# Side-chain swaps in a minibinder against a LacI family regulator

The target was a LacI family DNA-binding transcriptional regulator from *Streptomyces mirabilis*, possibly a single domain of it.

Target sequence: MDRPMSGISVGCVMSDNASGVGMAFHHLHQHGHRRIAYIGDSERVFSGRERAAAFRAALGAHGEAVEGLVHPGEITTERVAAALDTALRGPDPATALVTGNMDTTLAVLRHLGPQTASRLALVGFDEVPLSDLLQPALTVIAQQTSEIGQTAVELLRARIADPGRPVQTVIVPVTLKVRGSGEVRA

Starting sequence of the 67-residue minibinder: SLSKKEKKKIKKQIEKLYKKLAKEVKKHKKSGGSAKTSKKIQELIFEIFDYMAIYIISEKEDLNKLN

Every structure and binding outcome described here was computed rather than measured.

## Q42E

The first mutant replaced Q42, on the binder's second helix, with glutamate. The glutamine had hydrogen-bonded to the backbone of target L133 and Q135 and rested against L134 and Q135.

The thing to know about Q42E is that it greatly weakened the predicted interaction relative to the starting design. The binder could no longer be placed reliably. Glutamate has nearly the shape of glutamine, but its charged side chain cannot donate a hydrogen bond, which probably made it a poor partner for backbone carbonyls.

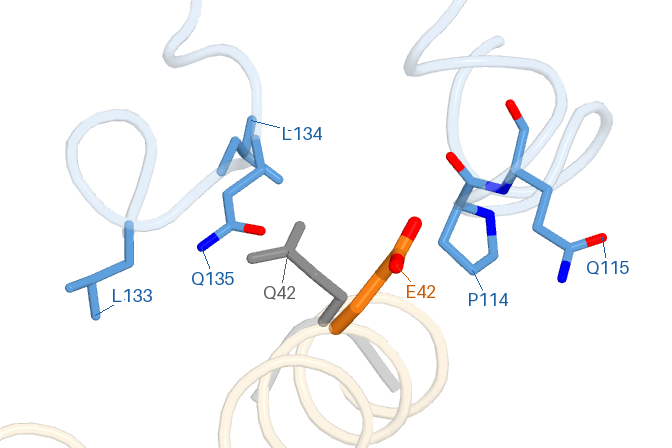
Q42E laid onto the earlier pose, with the old side chain gray, the new one orange, and target residues including L133, L134 and Q135 blue. In every panel, a dashed line is a polar contact in that particular model; the text goes by what most predictions agree on, which may be fewer bonds.

## I48V

The starting design remained the current lead. Its I48, a second-helix residue lying against target L130, was shortened to valine.

In a word, the prediction for I48V was worse, and by a wide margin. Valine still reached L130, but the binder shifted on the target. Keeping that contact with a shorter side chain may have required a less favorable seating, although the contacts alone did not explain so large a loss.

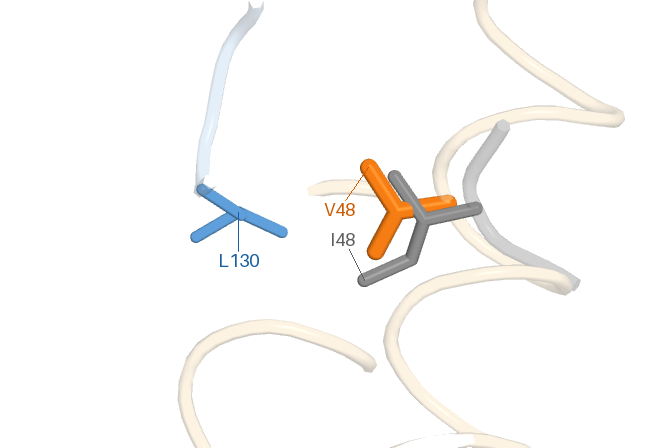
I48V beside target L130.

## Q42S

This swap put serine in place of binder Q42, the glutamine bonded to the target backbone at L133 and Q135.

According to the prediction, Q42S made the binder worse at holding the target than the current lead. Serine only grazed target P114 and L134, and the backbone hydrogen bonds were gone. Its hydroxyl can donate such a bond, but the side chain was probably too short to span the gap.

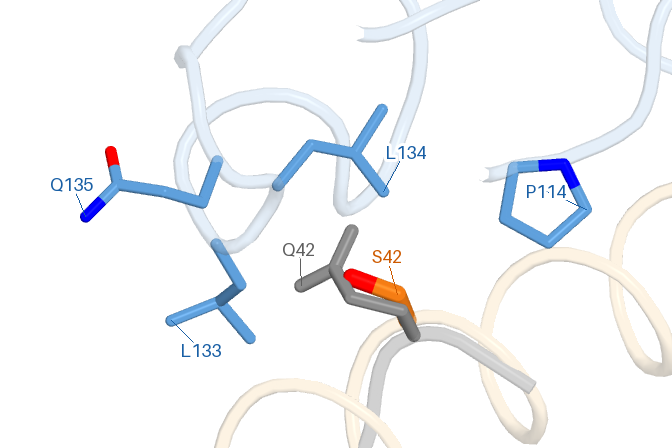
Q42S with target P114, L133, L134 and Q135.

## A53N

Binder A53, whose methyl group on the second helix met target R110, became asparagine.

Probably, A53N left the binder holding the target far less tightly, as the prediction fell well below the current lead. No dependable binding arrangement emerged. A larger, polar amide may have been hard to fit where a methyl had sat, and asparagine also supports a helix less well than alanine.

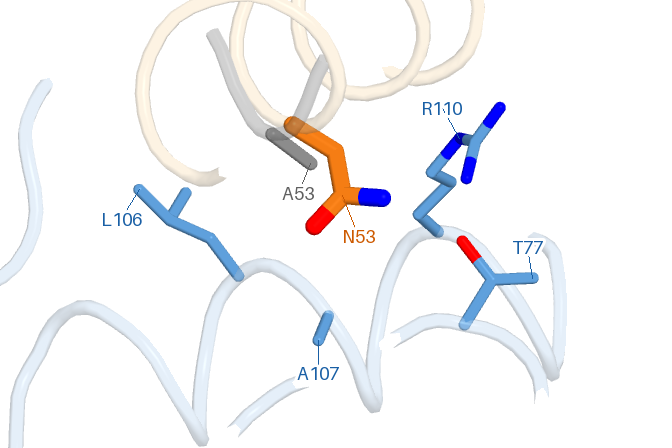
A53N laid onto the earlier pose, near target T77, L106, A107 and R110.

## E15K+F46W+F49V

Three binder residues changed together. E15, on the first helix, had no lasting target contact. On the second helix, F46 lay against target L109, G113, P114, A117 and L134, while F49 touched target L106, L109, V128 and L134.

The thing to know about E15K+F46W+F49V is that it strengthened the modelled interaction, and this mutant became the current lead. K15 formed no lasting contact either, W46 kept the phenylalanine's partners, and V49 touched only L109. Farther along the helix, binder A53 gained contact with target L106, binder I54 with target R110, and binder N64 with target E74. A broader ring at 46 and less bulk at 49 may have let the helix settle more fully, but no single swap could be credited.

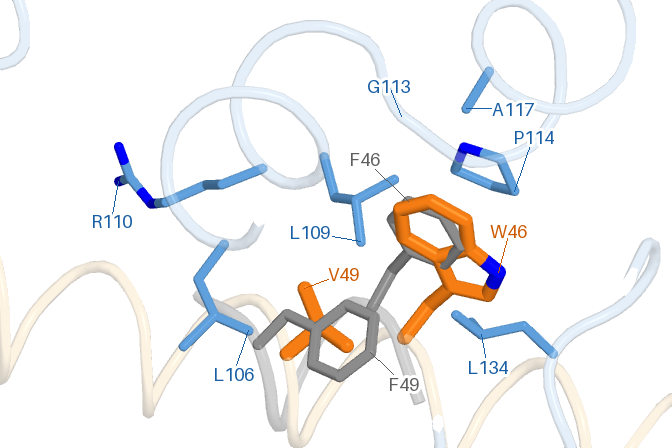
F46W and F49V among target L106, L109, R110, G113, P114, A117 and L134.

## L63K

Lysine replaced binder L63, which sat late in the second helix without a regular partner on the target.

Summed up in a word, the computed effect of L63K was neutral, and the swap was not kept. Lysine found no regular partner either. The position probably lay outside the binding face, where trading a hydrocarbon for a charge mattered little.

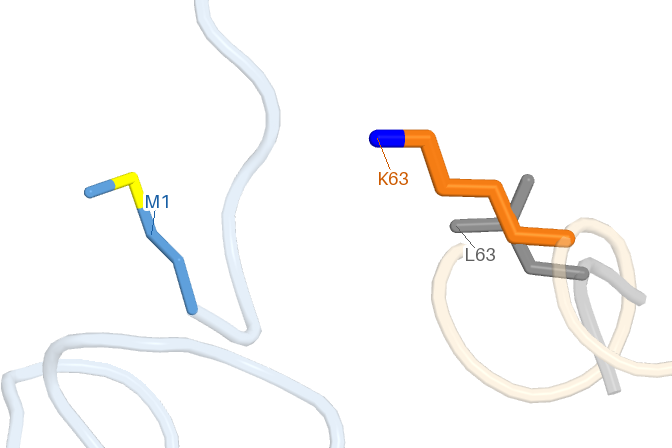
L63K with target M1.

## Q42Y+I54F+K60E

This mutant altered three sites on the binder's second helix. Q42 had bonded to the target backbone at L133 and Q135, I54 had leaned on target R110, and K60 had formed a salt bridge with target D103.

According to the prediction, Q42Y+I54F+K60E made the binder much worse at holding the target than the current lead. Its placement became uncertain. Tyrosine probably could not reproduce the glutamine's bonds, and glutamate at 60 would have faced a like charge on D103. Neither effect could be separated from that of the added bulk at 54.

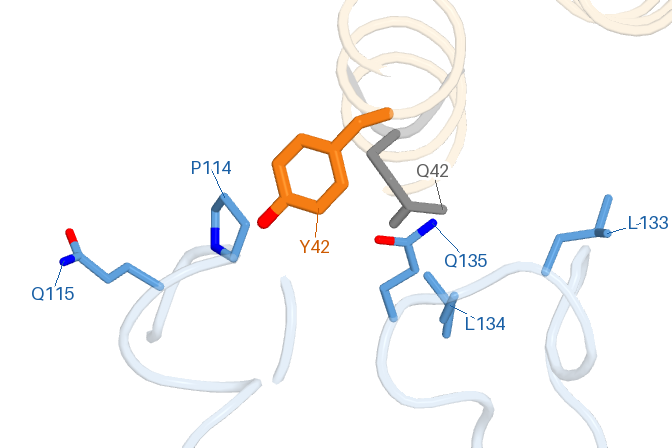
Q42Y with target P114, Q115, L133, L134 and Q135.

## Y18S+L21F+K60F

Binder Y18 and L21, which both reached target L130 from the first helix, became serine and phenylalanine. Binder K60, the partner of target D103, also became phenylalanine.

Judging by the model, Y18S+L21F+K60F probably left the binder attached much less tightly than the current lead. No trustworthy pose was found. Phenylalanine could not form the salt bridge, and the other swaps may have spoiled the fit around L130, but their shares of the loss were unknown.

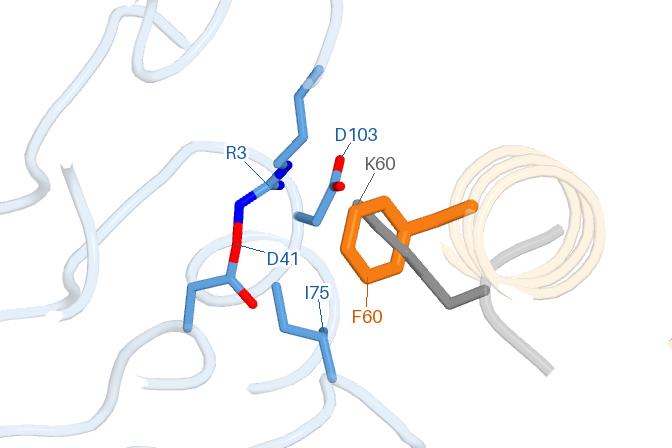
K60F with target R3, D41, I75 and D103.

## I48A+A53N+I56Q

Three nonpolar residues on the binder's second helix were exchanged. On the target, L130 had been the partner of binder I48, L106 and R110 of binder A53, and D103 of binder I56.

The thing to know about I48A+A53N+I56Q is that it sharply weakened the predicted interaction compared with the current lead. The binder had no well-defined position. This agreed with the earlier losses from shortening residue 48 and from A53N alone, and left the effect of I56Q unresolved.

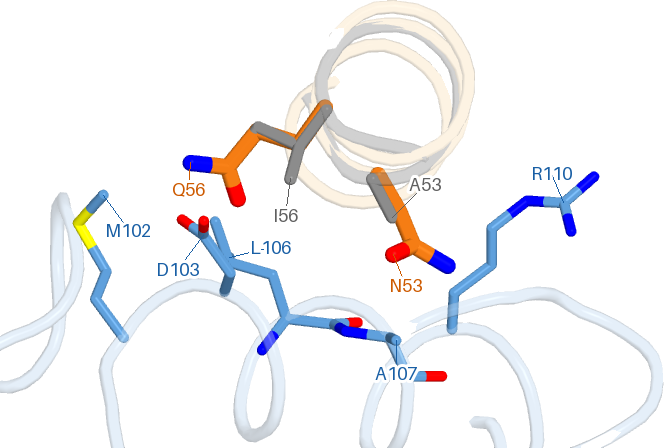
I56Q and A53N laid onto the earlier pose, near target M102, D103, L106, A107 and R110.

## L21Q

Glutamine replaced binder L21, one of the first-helix residues lying against target L130.

The one-word prediction for L21Q was worse, so the current lead stood. Q21 lost L130 and merely brushed target L133. Binder I45 also lost L130 and binder W46 lost target A117, although binder M52 gained target L106. A polar amide probably loosened the nonpolar cluster around L130, with effects that spread to the second helix.

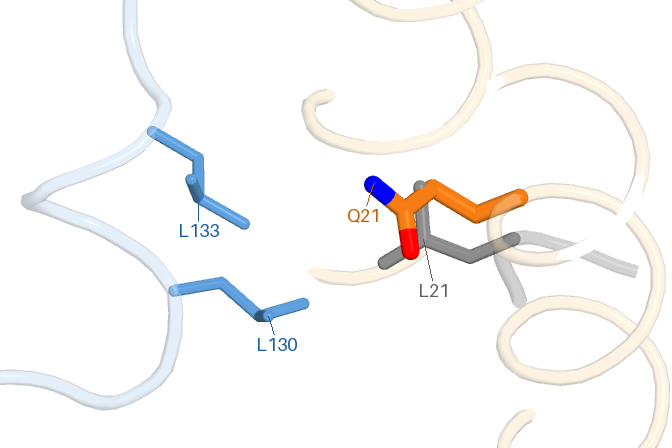
L21Q with target L130 and L133.

## Y18W

Binder Y18, whose ring rested on target L130, was enlarged to tryptophan.

According to the prediction, Y18W made the binder no better or worse to any clear degree, and the current lead was retained. Tryptophan kept L130 and also reached target P129. Either aromatic ring seemed sufficient to cover the leucine, and the extra contact brought no evident benefit.

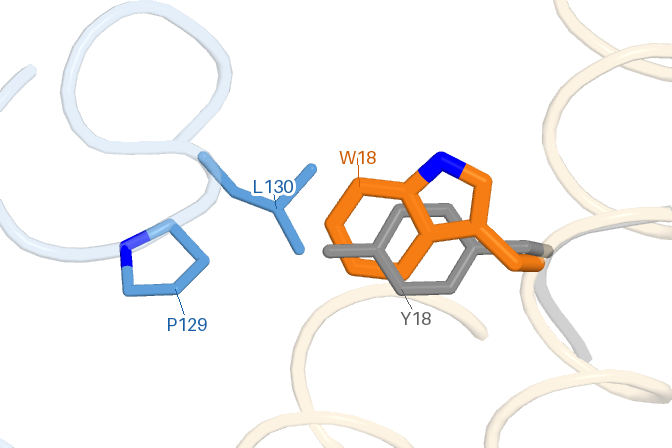
Y18W with target P129 and L130.

## K60R

Arginine replaced binder K60, which had lain against target D103 and formed a salt bridge with it.

Probably, K60R left the binder gripping the target more tightly, and on that prediction it became the current lead. R60 bridged to both D41 and D103 of the target and touched target I75. Its longer reach and broad guanidinium group likely let it serve two carboxylates where lysine had served one.

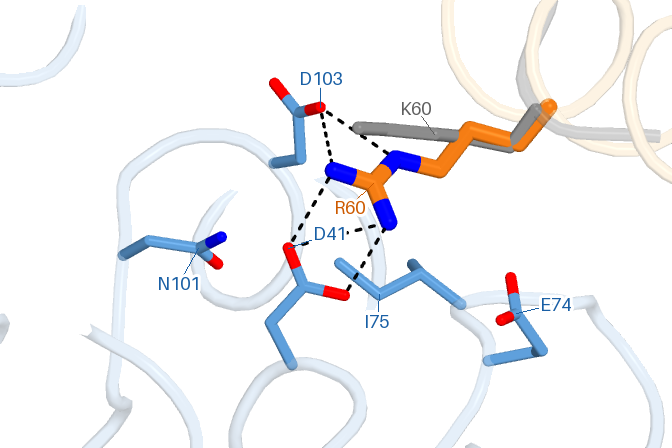
K60R with target D41, E74, I75, N101 and D103.

## V49L

Binder V49, which touched target L109, was lengthened to leucine.

The thing to know about V49L is that it strengthened the computed interaction, making this mutant the current lead. L49 met target L134 instead of L109. Leucine may have fitted this nonpolar patch better, and it favors a helix more than valine does. The exchange of contacts did not by itself explain the gain.

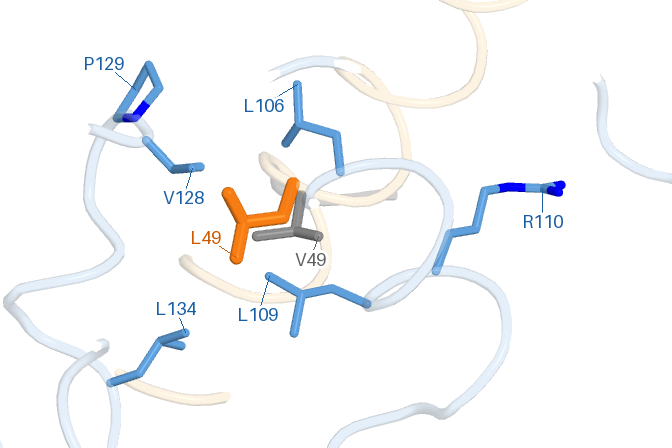
V49L among target L106, L109, R110, V128, P129 and L134.

## Y18R+I45V+L49E

These swaps involved binder Y18, which had touched target L130, binder I45, which had touched target L130, L133 and L134, and binder L49, which had touched L134.

In a word, Y18R+I45V+L49E was predicted to be worse than the current lead, and greatly so. The binder adopted a different pose, with R18 against target I160 and V45 against target A152 and L156. Its E49 formed a salt bridge with target R3 and touched target V10. Two new charges facing leucines probably made the original site unfavorable, although no swap was tested alone.

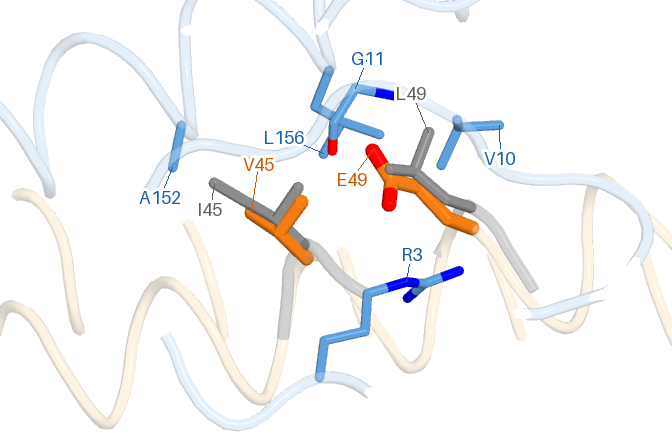
L49E and I45V with the old binder laid onto the new pose, near target R3, V10, G11, A152 and L156.

## D50E

Binder D50, which lay against target R110 and formed a salt bridge with it from the second helix, was extended to glutamate.

According to the prediction, D50E left the binder about as good at holding the target as the current lead, and it was not carried forward. E50 still touched R110 but lost the salt bridge. That particular pairing may have contributed little, or a nearby negative charge may have been enough.

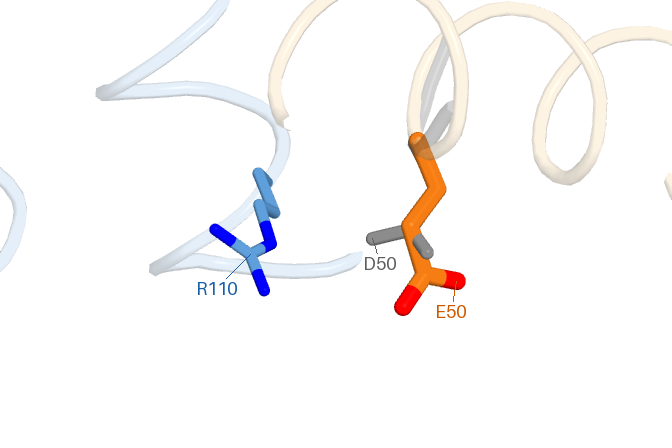
D50E beside target R110.

## L49E+D50P+R60A

Before these swaps, binder L49 had met target L134 and binder D50 had paired with target R110. Binder R60 had bridged target D41 and D103 while touching I75.

By the model's account, L49E+D50P+R60A probably left the binder bound far less tightly than the current lead. No reliable complex emerged. A charge in the nonpolar patch, a proline within the helix and the loss of the arginine's salt bridges were all plausible causes that this mutant could not distinguish.

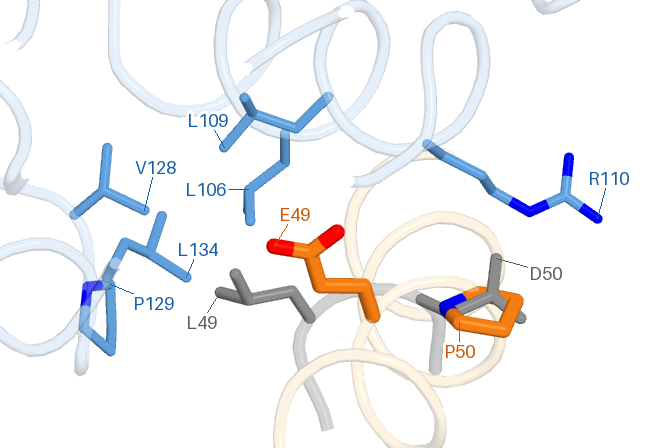
L49E and D50P laid onto the earlier pose, near target L106, L109, R110, V128, P129 and L134.

## The final design and the target's preferences

The best design was the lead established by V49L. It differed from the start by E15K+F46W+F49L+K60R and was predicted to bind far better, with a confidently modelled interface.

Final sequence: SLSKKEKKKIKKQIKKLYKKLAKEVKKHKKSGGSAKTSKKIQELIWEILDYMAIYIISEREDLNKLN

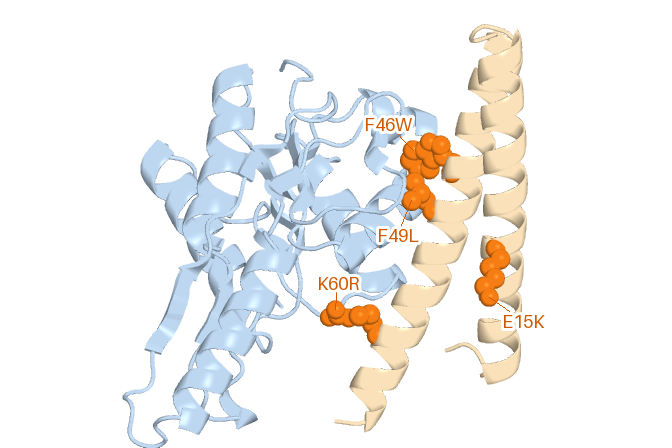
The whole final complex, with the target pale blue, the binder pale orange and the side chains that differ from the start as orange spheres.

The predictions favored a nonpolar center. Binder Y18, L21, I45 and I48 surrounded target L130, with either tyrosine or tryptophan acceptable at 18, leucine preferred to glutamine at 21, and isoleucine to valine at 48. Binder W46 spread an aromatic ring over target L109, G113, P114, A117 and L134. Leucine suited binder position 49, and a small alanine suited 53, facing target L106 and R110.

Polar anchors flanked this center. The predictions favored glutamine at binder position 42, for the target backbone at L133 and Q135, and arginine at 60, for target D41 and D103. Position 50 accepted either acidic residue beside target R110. Hydrogen bonds from binder S38 to target Q135 and from binder N64 to target E74 were present but untested.

The changes to avoid, by these predictions, were replacing the binder's Q42, shortening I48, and putting polar amides at 21 or 53. Combined swaps also argued, less directly, against charges at 18 or 49, proline in the second helix, and giving up the positive charge at 60.